# Shaping an antibody interface against a DUF6514 protein

The target is a DUF6514 family protein from Eubacteriales, possibly a single domain of it. Its site consists mainly of the N-terminal loop and neighboring strands, with a helix at the edge.

Target sequence: MLFNKVYVGEAVENTLQIQYFVIQRENFYGIGLEEATERGILCDYEYFTEEQEEALEVAKMLQQGSVTLTSMTEILDDYIQ

Starting antibody Fv: VH: QVQLQESGPGLVKPSETLSLTCTVSGFIDDFPNSHWVRQAPGKGLEWLGVIDYEGDSDYNTPFTSRLTISVDTSKNQFSLKLSSVTAADTAVYYCAREELGSLAHWGQGTLVTVSS VL: EIVLTQSPDFQSVTPKEKVTITCRASQSILNNLHWYQQKPDQSPKLLIKHTNQLMSGIPSRFSGSGSGTDFTLTINSLEAEDAATYYCQQDFGYRRTFGQGTKLEIK

Predicted complex (target, then binder):
Amino acid sequence: MLFNKVYVGEAVENTLQIQYFVIQRENFYGIGLEEATERGILCDYEYFTEEQEEALEVAKMLQQGSVTLTSMTEILDDYIQ
Amino acid sequence: QVQLQESGPGLVKPSETLSLTCTVSGFIDDFPNSHWVRQAPGKGLEWLGVIDYEGDSDYNTPFTSRLTISVDTSKNQFSLKLSSVTAADTAVYYCAREELGSLAHWGQGTLVTVSS
Amino acid sequence: EIVLTQSPDFQSVTPKEKVTITCRASQSILNNLHWYQQKPDQSPKLLIKHTNQLMSGIPSRFSGSGSGTDFTLTINSLEAEDAATYYCQQDFGYRRTFGQGTKLEIK
């Protein structure tokens, strides 16, 4: 499914380079994290809102907190609930 | 290490359909979005459209009625068809592939001339 | 449509001098701005992604800055091999757009 990625920012956590995106498909928005490793790019994408402004705020909050792939799903699940 | 190569006829008659194929080779661990970009002689770069591995596409506004981009993931290929061409469609056509959102991998380009 | 306007359209520059090229977007694109170099008869080459992230293998004399609507590509000490046309490109939306290009020539 075609989606757009809007870069929000990056962080370095324990030598991991993490990039944060707002993702969009039609009128659905969410979060994308991409971690650069020595062997490739690990990524995860989670849609959760129809409001771009909310996705931008959450992405920035995740970026400022240096959130990693291992914690993103739990944080988003708690947020969405 | 990813390599892209455009192929297709270099000469197309006016009113006919321009058809190109981009073959992707090298290290392929995913199938990111794939793009077509063209450049008329002496002019700047013009983005034509994008396609994903499922075949969903989006086109630059002037081309929505004439442009079709398609993909064949089993062959690592994606294609461009531009109908009803005129001399204004003479250009070097590039295929390009995303890496982390940006167009990091480009083919060498192929010149297509529209002439009778 | 997000329009990118580059300045200048062309510039003739003496080697070792500093070169600055600007790109202005018609709306905020955050940091979703990339810079490409294209030498005659060659494909475009990605120099800088996301405003200021220098690609591997690109000389450190190249740098990028800006955010929102105003972006700058800087070549700190021009080399003869840097004679080329430079394009900015945005990917804030699905529909990418390029700036019109800035041609650099060596005096």

All structures here are computed, and every statement about binding rests on a prediction of the interface rather than a measurement. Residues are numbered sequentially along each chain, not by an antibody scheme. Each mutant is made from, and compared with, the best design so far.

## The light chain along the target's first strand

What happens when light-chain asparagine 32 changes to glutamine in CDR-L1?

Prediction: The edit is expected to reduce affinity sharply. Asn32 rests against target Val6 and Tyr7 and hydrogen bonds to the Tyr7 backbone. Glutamine's extra methylene may suit this spacing poorly, but the mutant cannot be placed reliably on the target, so its contacts are unknown. Asn32 stays.

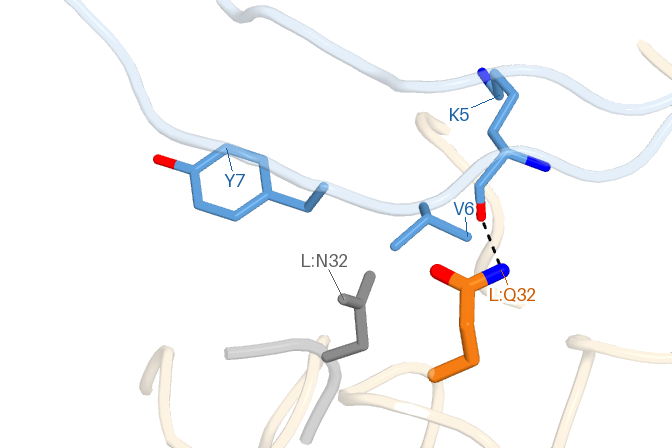
Light-chain asparagine 32 (gray) to glutamine (orange), with target Lys5, Val6 and Tyr7 (blue). Here and below, any dashes link polar atoms that lie close in one sampled model; only those that persist from model to model count as bonds in the text.

What about heavy-chain tyrosine 53 to histidine and serine 57 to asparagine, with light-chain phenylalanine 92 to tyrosine?

Prediction: The combination is predicted to be neutral and is not kept. Heavy-chain position 53 has no lasting contact in either form, and position 57 only grazes target Leu2. Light-chain Tyr92 preserves the contacts with target Asn4 and Val6 and adds a hydrogen bond to Gln52, without evident net benefit.

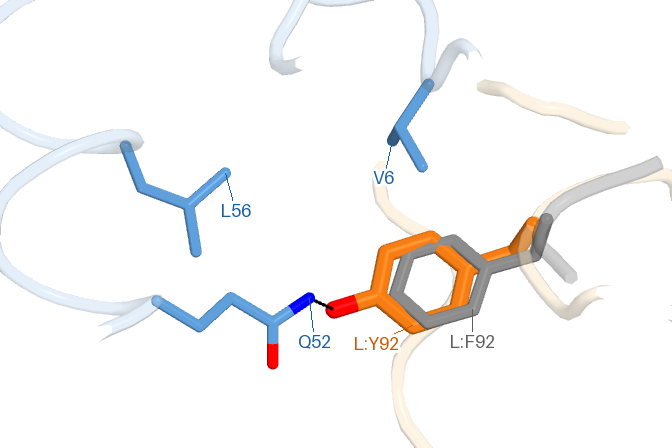
Light-chain phenylalanine 92 to tyrosine, with target Val6, Gln52 and Leu56.

## The CDR3 loops and their neighbors

How does heavy-chain leucine 100 to phenylalanine fare in CDR-H3?

Prediction: This mutant ranks better and becomes the best design so far. Leucine contacts only target Ile41, whereas the ring also lies against Gln19, Glu34, Glu35 and Ala36. A broad, flat side chain probably covers these strands more fully. Among other gains, light-chain His50 forms a hydrogen bond to target Gln19.

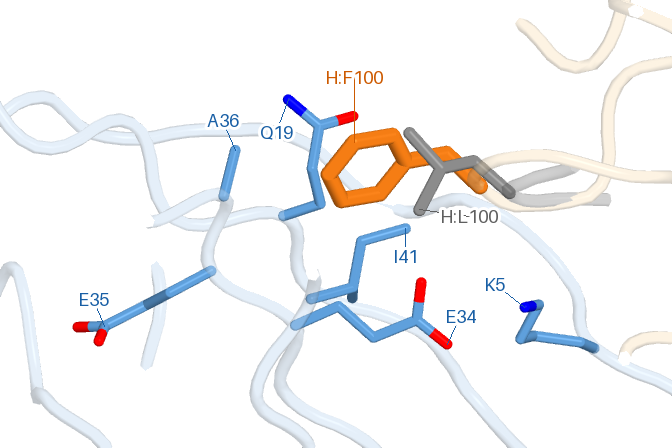
Heavy-chain leucine 100 to phenylalanine, with target Gln19, Glu34, Glu35, Ala36 and Ile41.

What follows from heavy-chain serine 57 to threonine, plus light-chain asparagine 32 to glutamine and tyrosine 94 to isoleucine?

Prediction: The set is computed to be unfavorable and is dropped. In CDR-L3, Ile94 still touches target Leu2 and Phe3, but loses tyrosine's hydrogen bonds to their backbones and its packing against Asn4. Light-chain Gln32 here bonds to the backbone of target Lys5 and Tyr7 but gives up packing against Tyr7. Heavy-chain Thr57 remains marginal. Either light-chain edit could account for the loss.

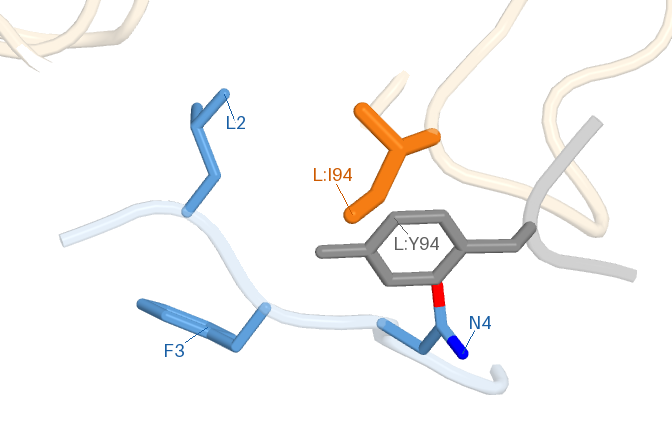
Light-chain tyrosine 94 to isoleucine, with target Leu2, Phe3 and Asn4.

## The heavy chain around target Lys5 and the N-terminus

Does heavy-chain proline 32 to glutamine, in CDR-H1, make a difference?

Prediction: It is expected to enhance affinity and is carried forward. Proline makes no stable contact, while glutamine brushes target Lys5, Glu34, Ile41, Cys43 and Tyr45. Neighboring heavy-chain Phe31 now meets target Tyr45. With direct contacts so light, the gain may come partly from releasing proline's constraint on the loop.

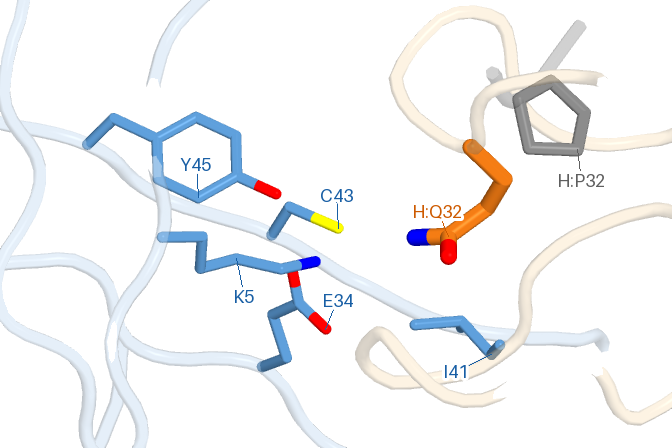
Heavy-chain proline 32 to glutamine, with target Lys5, Glu34, Ile41, Cys43 and Tyr45.

What does heavy-chain glycine 101 to leucine do in CDR-H3?

Prediction: The mutant ranks worse, so glycine stays. Glycine hardly reaches target Lys5, while leucine presses against both Lys5 and Phe21. Light-chain His50 loses its own contact with target Phe21, suggesting that the added bulk disturbs existing packing.

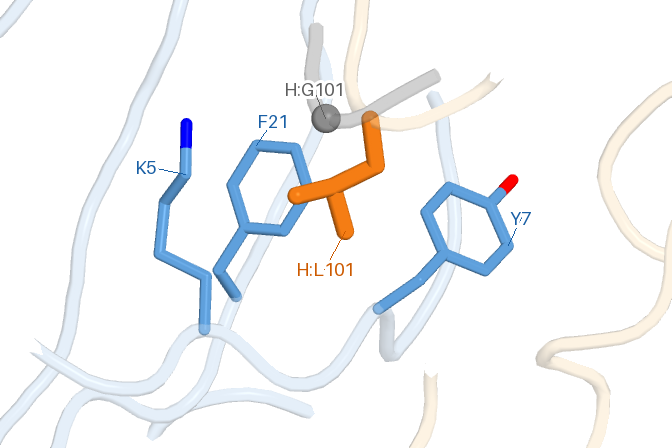
Heavy-chain glycine 101 to leucine, with target Lys5, Tyr7 and Phe21.

And heavy-chain glycine 101 to glutamate?

Prediction: This edit is predicted to be deleterious and is set aside. Glutamate also reaches target Lys5 and Phe21, but forms no salt bridge with the lysine. Heavy-chain Phe31 and Glu99 lose contact with target Tyr45 and Ile41, respectively, and light-chain His50 loses its bond to target Gln19. Crowding is again a plausible cause.

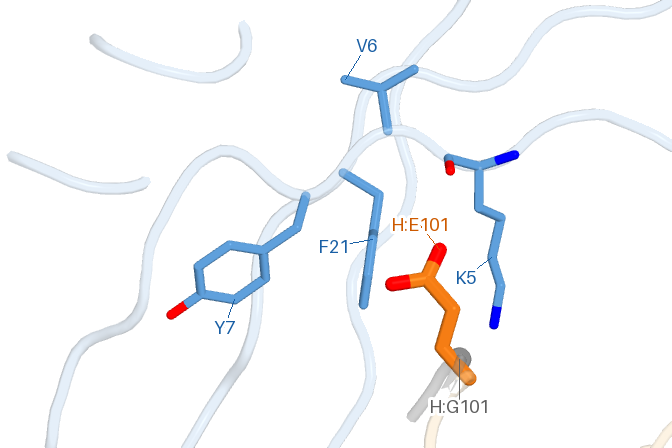
Heavy-chain glycine 101 to glutamate, with target Lys5, Val6, Tyr7 and Phe21.

How do heavy-chain aspartate 29 to asparagine and aspartate 52 to serine fare alongside light-chain asparagine 31 to threonine?

Prediction: Together they are expected to reduce affinity, and none is kept. In CDR-H2, Asp52 hydrogen bonds to the backbone of target Met1 and Leu2, whereas serine merely rests against Met1. Light-chain position 31 also loosens its contact with target Tyr7. A new bond from heavy-chain Asn29 to the target Ile41 backbone apparently cannot compensate.

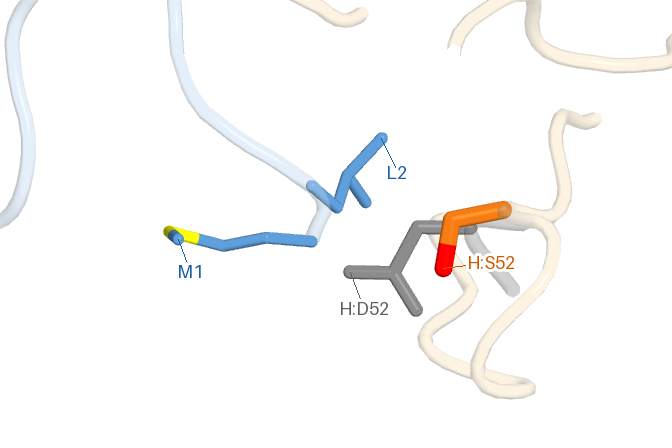
Heavy-chain aspartate 52 to serine, with target Met1 and Leu2.

What of heavy-chain aspartate 29 to methionine and glycine 101 to asparagine, with light-chain asparagine 31 to leucine?

Prediction: This mutant is computed to be favorable, and all three edits are retained. Heavy-chain Asn101 lies against target Lys5 and hydrogen bonds to its backbone. Light-chain Leu31 maintains the contact with target Tyr7, while heavy-chain Met29 loses aspartate's faint contacts with target Ile41 and Cys43. The new bond is a tempting explanation, but no edit is tested alone.

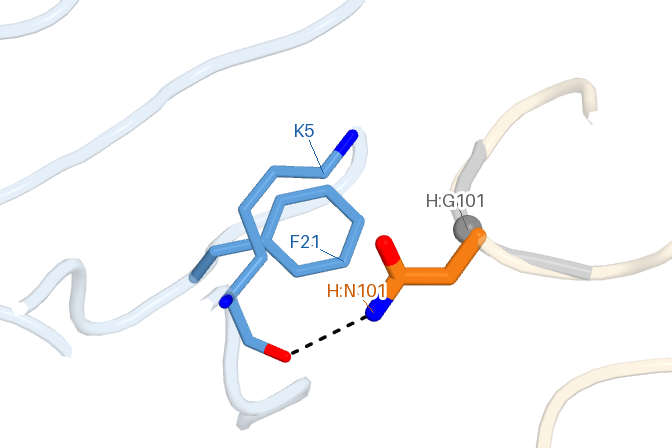
Heavy-chain glycine 101 to asparagine, with target Lys5 and Phe21.

What results from heavy-chain valine 50 to phenylalanine, glutamate 54 to tyrosine and asparagine 101 to leucine?

Prediction: The mutant ranks far worse and is discarded. Neither new ring engages the target steadily. The backbone bonds from heavy-chain Glu54 to target Met1 and from heavy-chain Asn101 to target Lys5 disappear, although the leucine contacts Lys5 and Phe21. Heavy-chain Asp52 also releases target Leu2, so the damage is probably shared across the site.

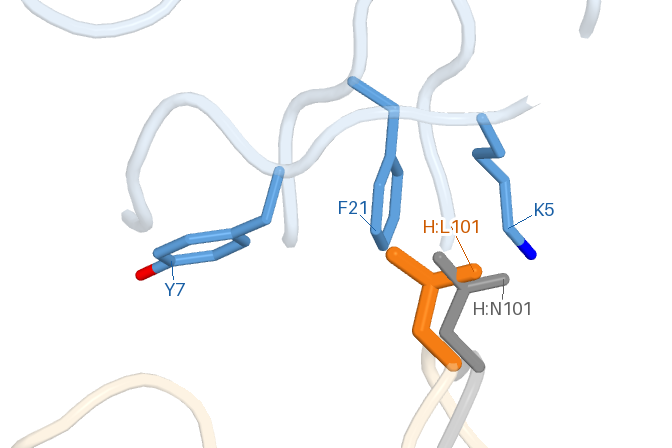
Heavy-chain asparagine 101 to leucine, with target Lys5, Tyr7 and Phe21.

## The strand surface from target Gln19 to Asn4

Does light-chain lysine 49 to threonine, a framework edit, matter?

Prediction: It is predicted to be deleterious, so lysine stays. Lys49 only skims target Gln19, and threonine makes no steady contact. So small a difference does not explain the result.

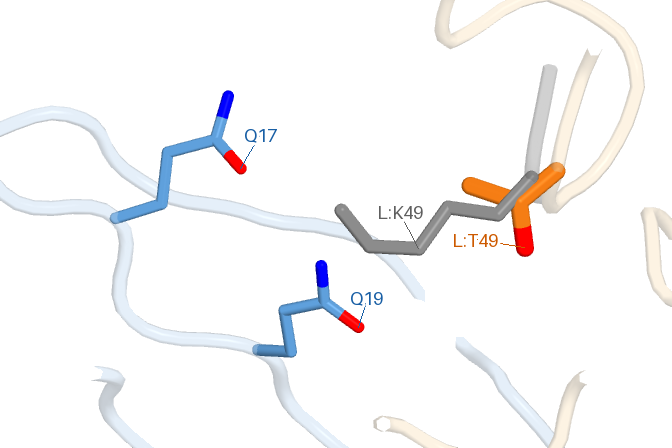
Light-chain lysine 49 to threonine, with target Gln17 and Gln19.

In CDR-L2, what is the effect of light-chain histidine 50 to phenylalanine with glutamine 53 to lysine?

Prediction: The pair is computed to be unfavorable and is left behind. Phenylalanine keeps histidine's packing against target Tyr7 and Phe21 but cannot make its hydrogen bond to Gln19. Lysine trades glutamine's bonds to target Tyr7 and Gln19 for a salt bridge with Glu10. The hydrogen-bond network seems worth more than the new charge pair.

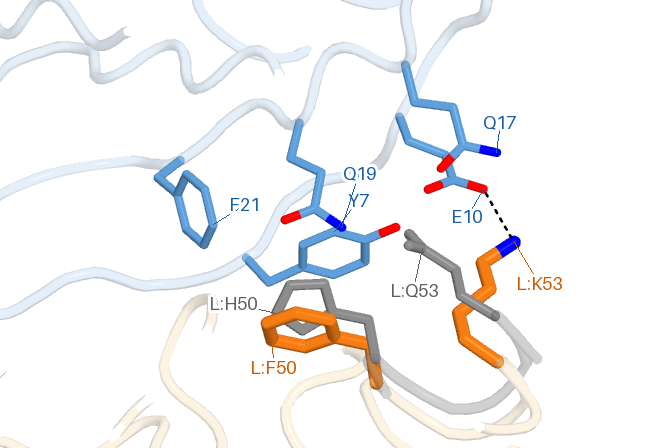
Light-chain histidine 50 to phenylalanine and glutamine 53 to lysine, with target Tyr7, Glu10, Gln19 and Phe21.

How about light-chain aspartate 91 to alanine with glycine 93 to leucine, in CDR-L3?

Prediction: These edits are predicted to be beneficial and join the best design so far. Both positions remain in only glancing contact, Ala91 with target Lys5 and Leu93 with target Asn4. Light-chain Phe92 even loses its backbone bond to target Asn4, so the contacts leave the gain unexplained.

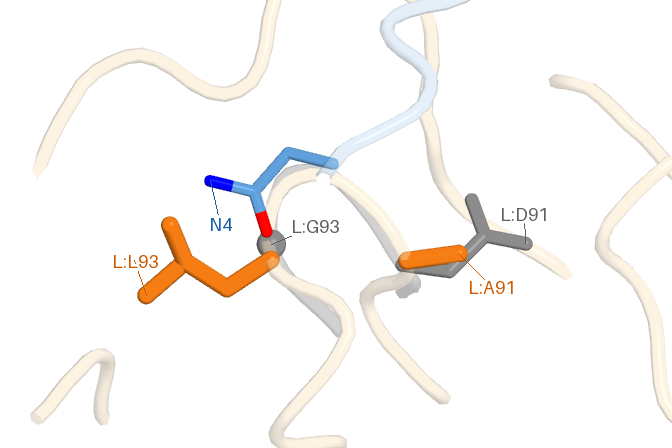
Light-chain aspartate 91 to alanine and glycine 93 to leucine, with target Asn4.

Where does light-chain lysine 49 to arginine rank?

Prediction: It ranks about the same and is not adopted. Arginine grazes target Gln19 as lysine does, with small gains and losses in packing elsewhere. Taken with the threonine result, this may indicate a preference for length or positive charge.

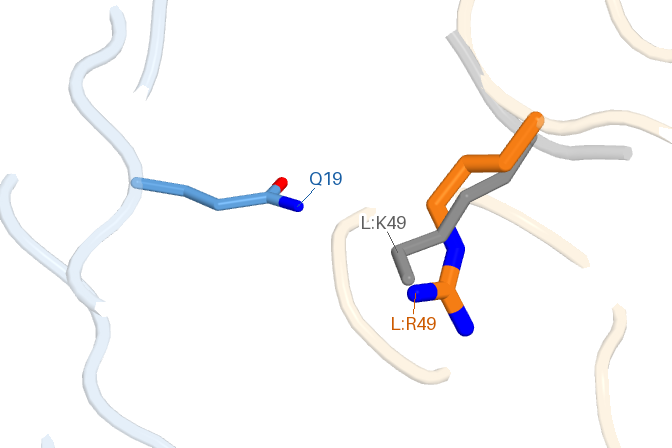
Light-chain lysine 49 to arginine, with target Gln19.

What happens with heavy-chain asparagine 101 to arginine?

Prediction: The edit is expected to reduce affinity greatly, and asparagine stays. Arginine keeps the bond to the target Lys5 backbone and adds one to Asn4, but no longer contacts Phe21. Heavy-chain Val50 also loses its packing against target Leu2. A long, positive side chain may fit badly beside the target's lysine, despite the added bond.

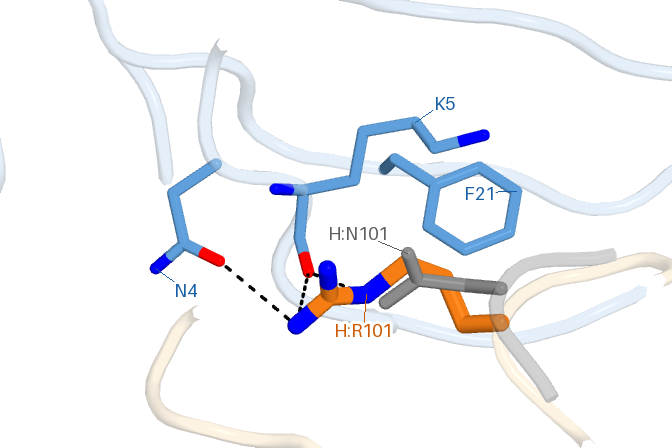
Heavy-chain asparagine 101 to arginine, with target Asn4, Lys5 and Phe21.

## The whole interface

The best design overall is the mutant that introduces light-chain Ala91 and Leu93. It also carries light-chain Leu31 and heavy-chain Met29, Gln32, Phe100 and Asn101. It ranks far better than the start, and its interface is predicted with confidence.

Final sequence: VH: QVQLQESGPGLVKPSETLSLTCTVSGFIMDFQNSHWVRQAPGKGLEWLGVIDYEGDSDYNTPFTSRLTISVDTSKNQFSLKLSSVTAADTAVYYCAREEFNSLAHWGQGTLVTVSS VL: EIVLTQSPDFQSVTPKEKVTITCRASQSILLNLHWYQQKPDQSPKLLIKHTNQLMSGIPSRFSGSGSGTDFTLTINSLEAEDAATYYCQQAFLYRRTFGQGTKLEIK

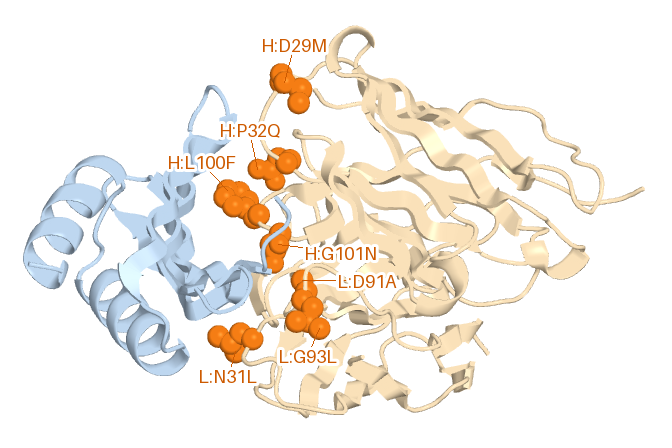
The final complex, with the target in pale blue, the binder in pale orange and side chains that differ from the start as orange spheres.

In the heavy chain, the predictions favor an aromatic ring at position 100 to cover the strands around target Ile41, and glutamine over proline at 32. At heavy-chain 101 they favor compact, uncharged asparagine, which reaches the target Lys5 backbone, and disfavor leucine, glutamate and arginine. They also support keeping heavy-chain Asp52 and Glu54, whose carboxylates hold the backbone of the target's N-terminus.

In the light chain, they favor the short amide of Asn32 at target Tyr7, aromatic Tyr94 across target Leu2 to Asn4, and hydrogen-bonding His50 and Gln53 near target Gln19 and Tyr7. A long basic residue is preferred to threonine at light-chain 49, and Ala91 and Leu93 are favored as a pair. The changes to avoid are those that add bulk or charge at the expense of these contacts, since an extra hydrogen bond or salt bridge does not by itself ensure higher predicted affinity.